We began with an 86-residue minibinder that laid one strand and a helix against its target, a DUF5666 domain-containing protein from Chitinophagaceae. Every structure and outcome here was predicted by computer, and none was tested experimentally.

The target sequence: MKTNNFRKSFLLLAVSVCFASLTSFAQEKKSMTVSGEVLDMACYSAMGASGEGHKSCATDCIKGGSPMGLLTSDGKVYLLVENHDKKDAYAQAKTHAGEQITVTGTLSDKGGLSAVIVDEVKPKG

The starting design: GGSIERFNDTPVLVSKSGKKRIIYDIEVDERTGKVKVRIYLIKPDGTKKLIHAMEANSSAYEYDENGRVRLVVPPPMRRFLEKQLQ

The binder's fifth strand made backbone hydrogen bonds from Ala53 and Glu55 to the target's Gly53, His54 and Ser50. Target Met47 was surrounded by binder residues, including Met54, Ala60, Pro74 and Met77. Along the binder's helix, Phe80 rested on target Ser56 and Cys57, and Lys83 formed a salt bridge with target Asp60.

Round one changed binder methionine 54 to lysine, and the modelled interface deteriorated sharply. The methionine had nestled against target Met47, Ala49 and His54, whereas the variant could not be placed reliably. Lysine is similarly long and flexible, so its charge was probably what this largely nonpolar patch did not tolerate.

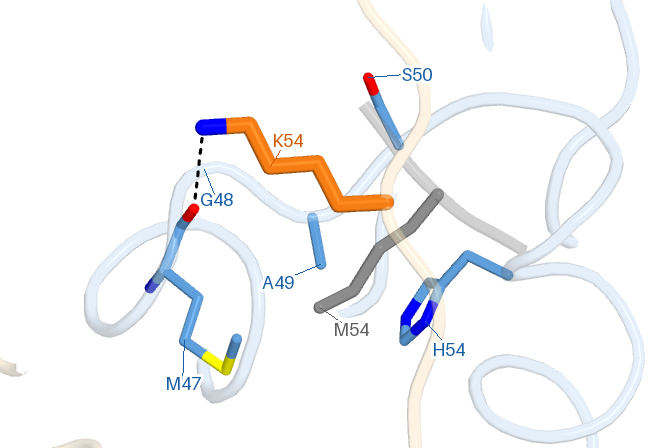
Methionine 54 to lysine near target Met47, Ala49 and His54, with the old side chain gray, the new one orange and target residues blue. Only one of the repeated predictions is pictured each time, with dashes for its possible hydrogen bonds; the text follows the consensus of the predictions, so the two can differ.

Round two combined alanine 53 to glutamine, alanine 56 to tyrosine and valine 72 to leucine. This variant was predicted to bind far more weakly. Binder Ala53 had bonded to the target's backbone, while Ala56 and Val72 only grazed target Met47. All three side chains grew, which suggested crowding, but there was no dependable complex to inspect.

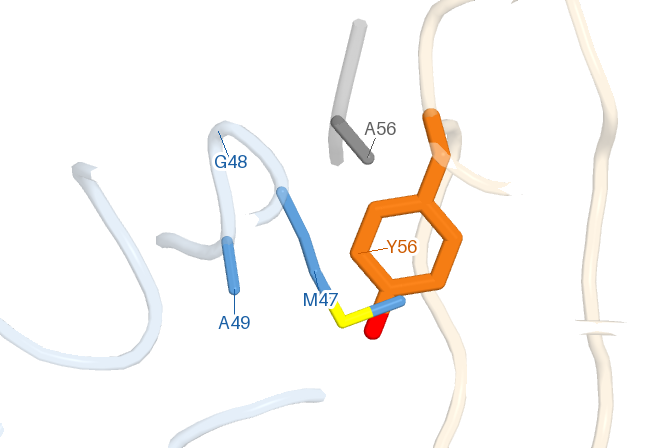
Alanine 56 to tyrosine beside target Met47, Gly48 and Ala49.

In round three, histidine 52 to arginine, glutamate 55 to lysine and phenylalanine 80 to proline made the modelled interaction much weaker. Binder His52 had hydrogen-bonded to target His54, and the other two had also been in contact, but now no convincing arrangement emerged. Proline tends to break helices, though the added positive charge could equally have been responsible.

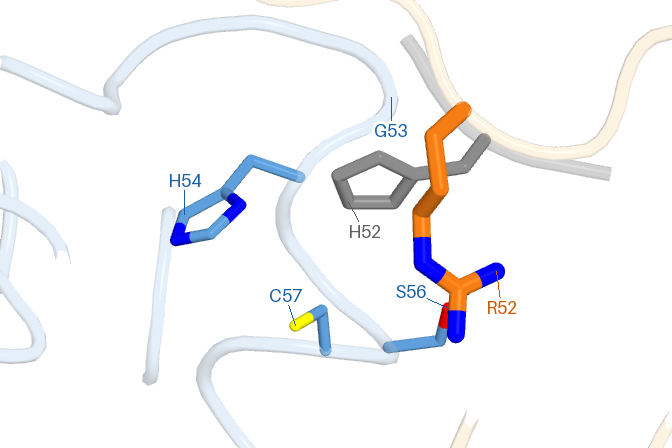
Histidine 52 to arginine with target Gly53, His54, Ser56 and Cys57.

Round four took glutamate 55 to glutamine, alanine 56 to isoleucine and phenylalanine 80 to leucine. Predicted binding fell steeply, and the binder's placement became uncertain. Losing the aromatic ring over target Ser56 and Cys57 may have mattered, as may either change to the strand.

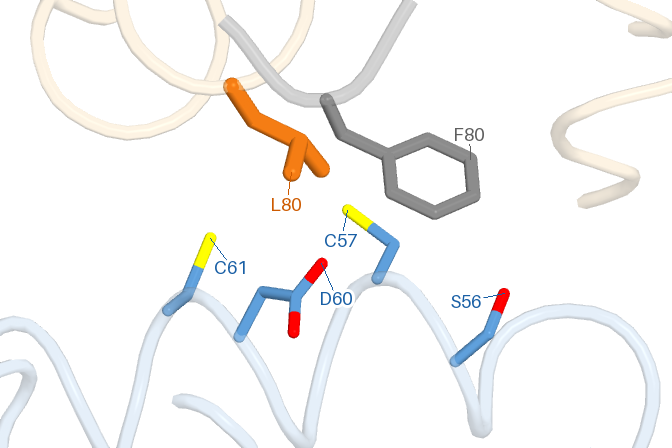
Phenylalanine 80 to leucine near target Ser56, Cys57, Asp60 and Cys61.

With alanine 53 to leucine, alanine 56 to glutamate and phenylalanine 80 to tryptophan in round five, the modelled interface deteriorated severely. Both alanines had sat close to the target, near Gly53 and Met47 respectively, where room might have been limited. Without a trustworthy complex, no single mutation could be blamed.

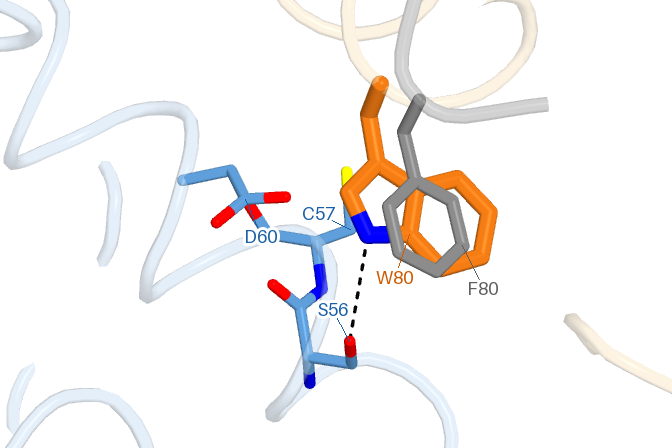
Phenylalanine 80 to tryptophan with target Ser56, Cys57 and Asp60.

Round six, valine 72 to isoleucine, left the modelled interaction essentially unchanged. Either side chain merely brushed target Met47 from a binder loop. Elsewhere, binder Pro74 gained contact with target Cys43, and binder Ser59 lost contact with Met47. The starting design remained the best design so far.

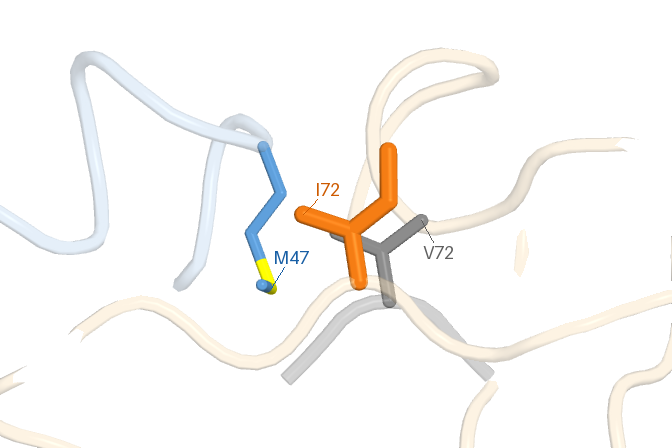
Valine 72 to isoleucine beside target Met47.

Round seven tried alanine 56 to tyrosine alone, and the design was predicted to bind much more weakly. The alanine had only skimmed target Met47, Gly48 and Ala49, yet tyrosine left the binder without a credible placement. A large ring probably could not fit where the strand met the target. This mutation alone could have accounted for round two.

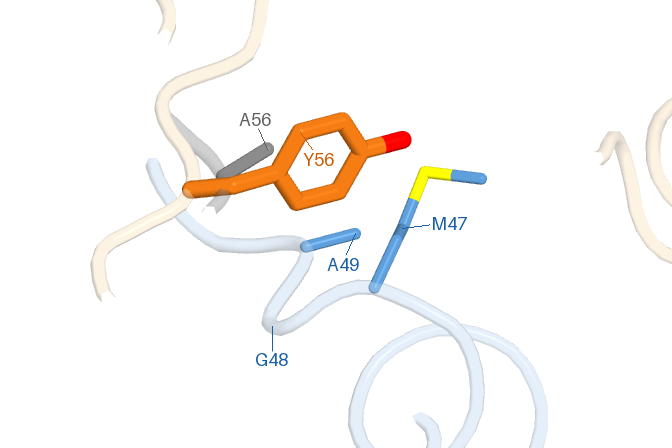
Alanine 56 to tyrosine, overlaid on the earlier design's pose, near target Met47, Gly48 and Ala49.

Round eight changed alanine 53 to glutamate, and the modelled interface improved. Binder Glu53 kept the backbone hydrogen bond to target His54 but lost alanine's bond and packing with Gly53. Binder Asn57 and Ser59 also gave up some contact with target Met47, so the contacts did not explain the gain. This became the best design so far, and Glu53 was carried forward.

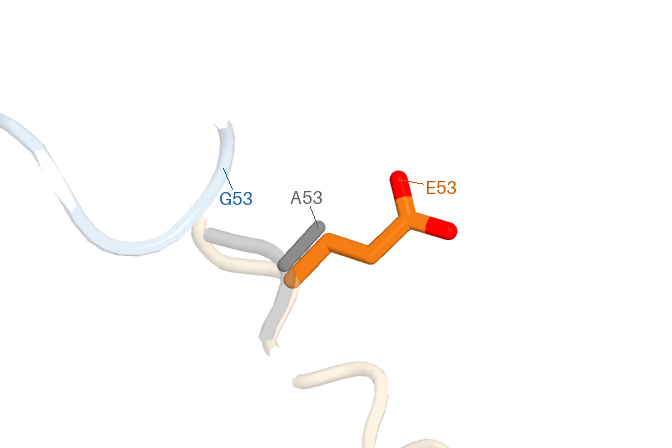
Alanine 53 to glutamate next to target Gly53.

On that background, round nine repeated valine 72 to isoleucine, and predicted binding held steady. The loop residue again stayed at the fringe of target Met47, where an extra carbon apparently added little. Valine was kept.

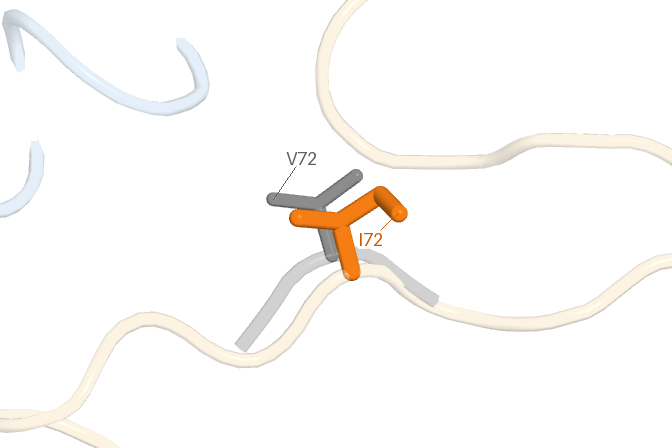
Valine 72 to isoleucine, with no target residue near enough to draw.

Round ten brought methionine 54 to serine, asparagine 57 to glutamate and phenylalanine 80 to asparagine. The modelled interaction got far weaker, with no reliable binding arrangement. Binder Asn57 had made a backbone hydrogen bond to target Met47, while Met54 and Phe80 had supplied broad nonpolar surfaces. Trading those surfaces for small polar groups was a plausible cause.

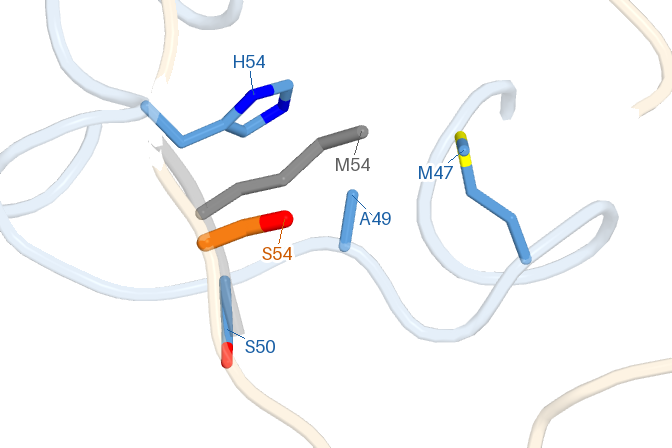
Methionine 54 to serine, superimposed on the earlier design's pose, with target Met47, Ala49, Ser50 and His54.

After phenylalanine 80 to glutamate in round eleven, the design was predicted to bind more weakly. The ring had covered target Ser56, Cys57 and Asp60. Glutamate instead lay against target Asp60 and Lys63, bringing its negative charge close to the aspartate's. Binder His52 also switched its hydrogen bonding from target His54 to Ser56 and Asp60. Repulsion and lost ring packing probably both contributed.

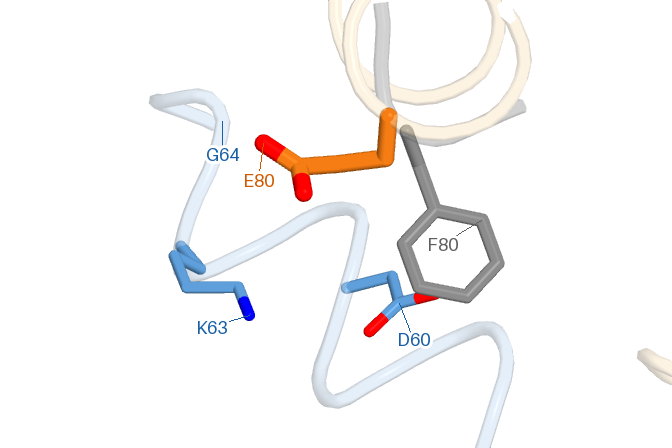
Phenylalanine 80 to glutamate near target Asp60, Lys63 and Gly64, with the old binder laid onto the new pose.

Round twelve joined methionine 54 to tyrosine, alanine 56 to leucine and lysine 83 to isoleucine, and the modelled interface deteriorated greatly. The mutations added bulk beside target Met47 and removed the charge that had paired with target Asp60. Either could have hurt, and the complex was too uncertain to tell which.

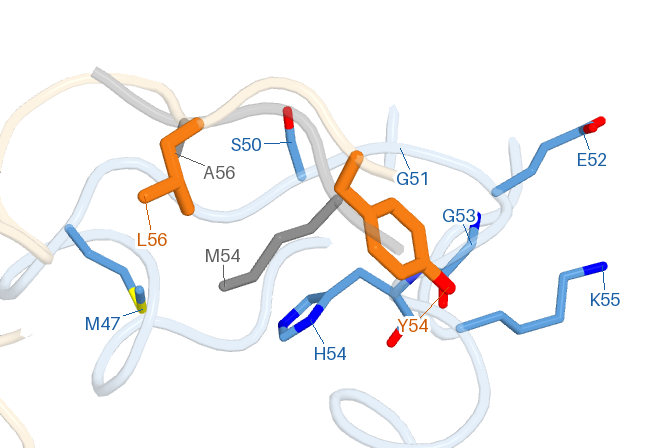
Methionine 54 to tyrosine and alanine 56 to leucine, overlaid on the earlier design's pose, near target Met47, Ser50 and His54.

In round thirteen came arginine 38 to tyrosine, histidine 52 to aspartate and phenylalanine 80 to tryptophan. The modelled interaction got much stronger. Binder position 38, on the fourth strand, had no consistent target contact before or after. Asp52 kept the hydrogen bond and packing with target His54 while letting go of Gly53 and Cys57. Trp80 covered target Ser56, Cys57 and Asp60, as phenylalanine had.

Elsewhere, binder Glu53 gained a backbone bond to target Gly53, binder Ser59 bonded to the backbone of target Ala46, and binder Leu71 reached target Met47. Aspartate may have been a better partner for histidine, and tryptophan's broader ring may have packed more fully, but neither was tested alone, and tryptophan had not rescued round five. All three mutations entered the best design so far.

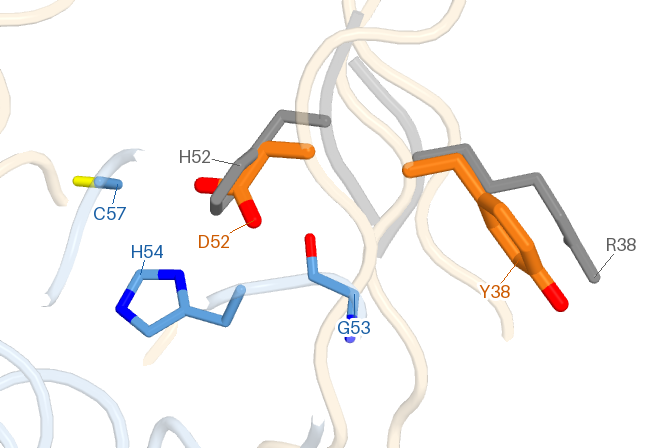
Histidine 52 to aspartate and arginine 38 to tyrosine, with target Gly53, His54 and Cys57.

Round fourteen changed alanine 60 to serine, leucine 71 to glycine and methionine 77 to asparagine. Predicted binding weakened drastically, and the variant found no convincing position. All three original residues had touched target Met47, and binder Met77 had also lain against target Cys43 and Cys57. Together the mutations probably dismantled the hydrophobic pocket around Met47.

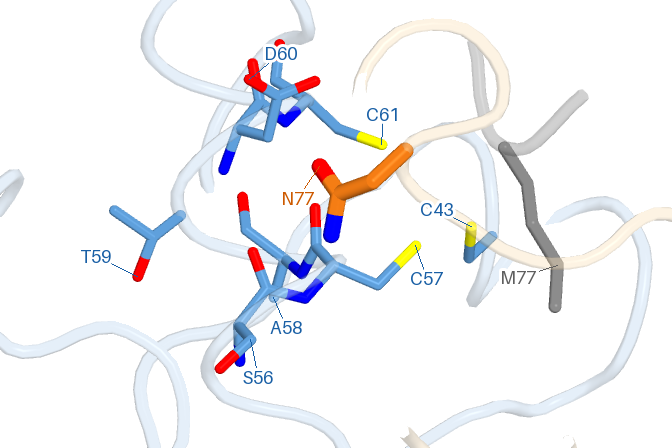
Methionine 77 to asparagine, placed on the earlier design's pose, near target Cys43, Cys57 and Cys61.

Proline 76 to alanine, in round fifteen, made little difference to the modelled interface. The proline, in the binder's helix, had contacted target Ala42 and Cys61, and alanine retained only Cys61. The Ala42 contact therefore seemed dispensable, though the mutation was not kept.

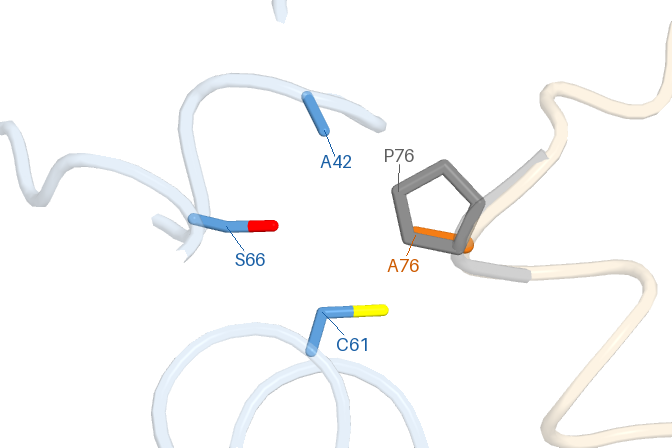
Proline 76 to alanine with target Ala42, Cys61 and Ser66.

Round sixteen changed glutamate 5 to arginine, and the design was predicted to bind about as tightly as before. Neither residue, on the binder's first strand, made lasting contact with the target, which probably explained why reversing the charge mattered so little. Glutamate stayed.

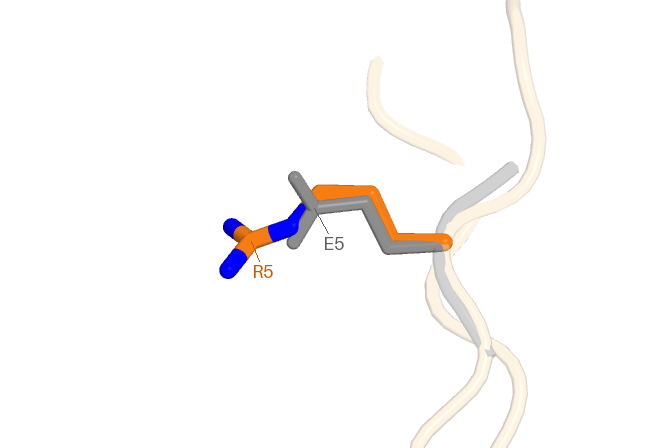
Glutamate 5 to arginine, with no target residue close enough to show.

Round seventeen combined aspartate 52 to serine, glutamate 53 to tyrosine and tryptophan 80 to phenylalanine, and the modelled interaction got weaker. Binder Ser52 lost the hydrogen bond to target His54 and scarcely reached it. Tyr53 preserved the backbone bonds and leaned on target Gly53, and Phe80 met the same residues as tryptophan. The binder's Ser59 bond and Leu71 packing both disappeared. This fitted a role for the acidic pair or the larger ring, without separating them.

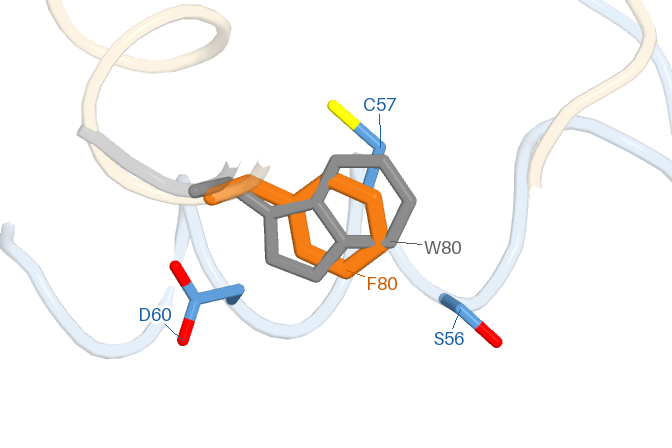
Tryptophan 80 to phenylalanine beside target Ser56, Cys57 and Asp60.

The best design overall was the one from round thirteen, predicted to bind far more tightly than the start, with a confidently modelled interface. It carried arginine 38 to tyrosine, histidine 52 to aspartate, alanine 53 to glutamate and phenylalanine 80 to tryptophan.

Its sequence: GGSIERFNDTPVLVSKSGKKRIIYDIEVDERTGKVKVYIYLIKPDGTKKLIDEMEANSSAYEYDENGRVRLVVPPPMRRWLEKQLQ

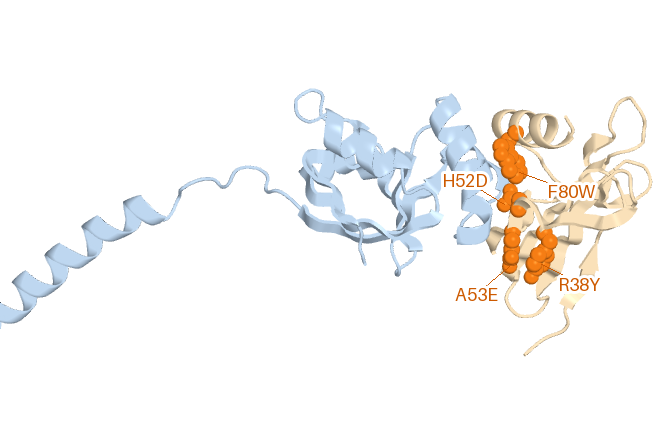
The whole final complex, with the target pale blue, the binder pale orange and side chains that differ from the start as orange spheres.

So what did this target want from a binder? The predictions favored a strand and adjoining loop that paired with the target's backbone through binder positions 53, 55 and 57, and a nonpolar pocket for target Met47, built from Met54, Ala60, Leu71, Pro74 and Met77. They favored glutamate at 53, the only gain traced to a single mutation. The best design also offered Asp52 as a hydrogen-bond partner for target His54, a large aromatic ring at 80 over target Ser56 and Cys57, and a positive Lys83 opposite target Asp60, although their separate contributions remained uncertain.

The predictions argued against lysine at binder position 54, bulk at 56, a negative charge at 80 and, from combined mutations only, small or polar replacements in the pocket. The changes tried alone at 5, 72 and 76 were tolerated but gained nothing. A light contact did not guarantee spare room, and at position 56 the predictions favored keeping the small alanine.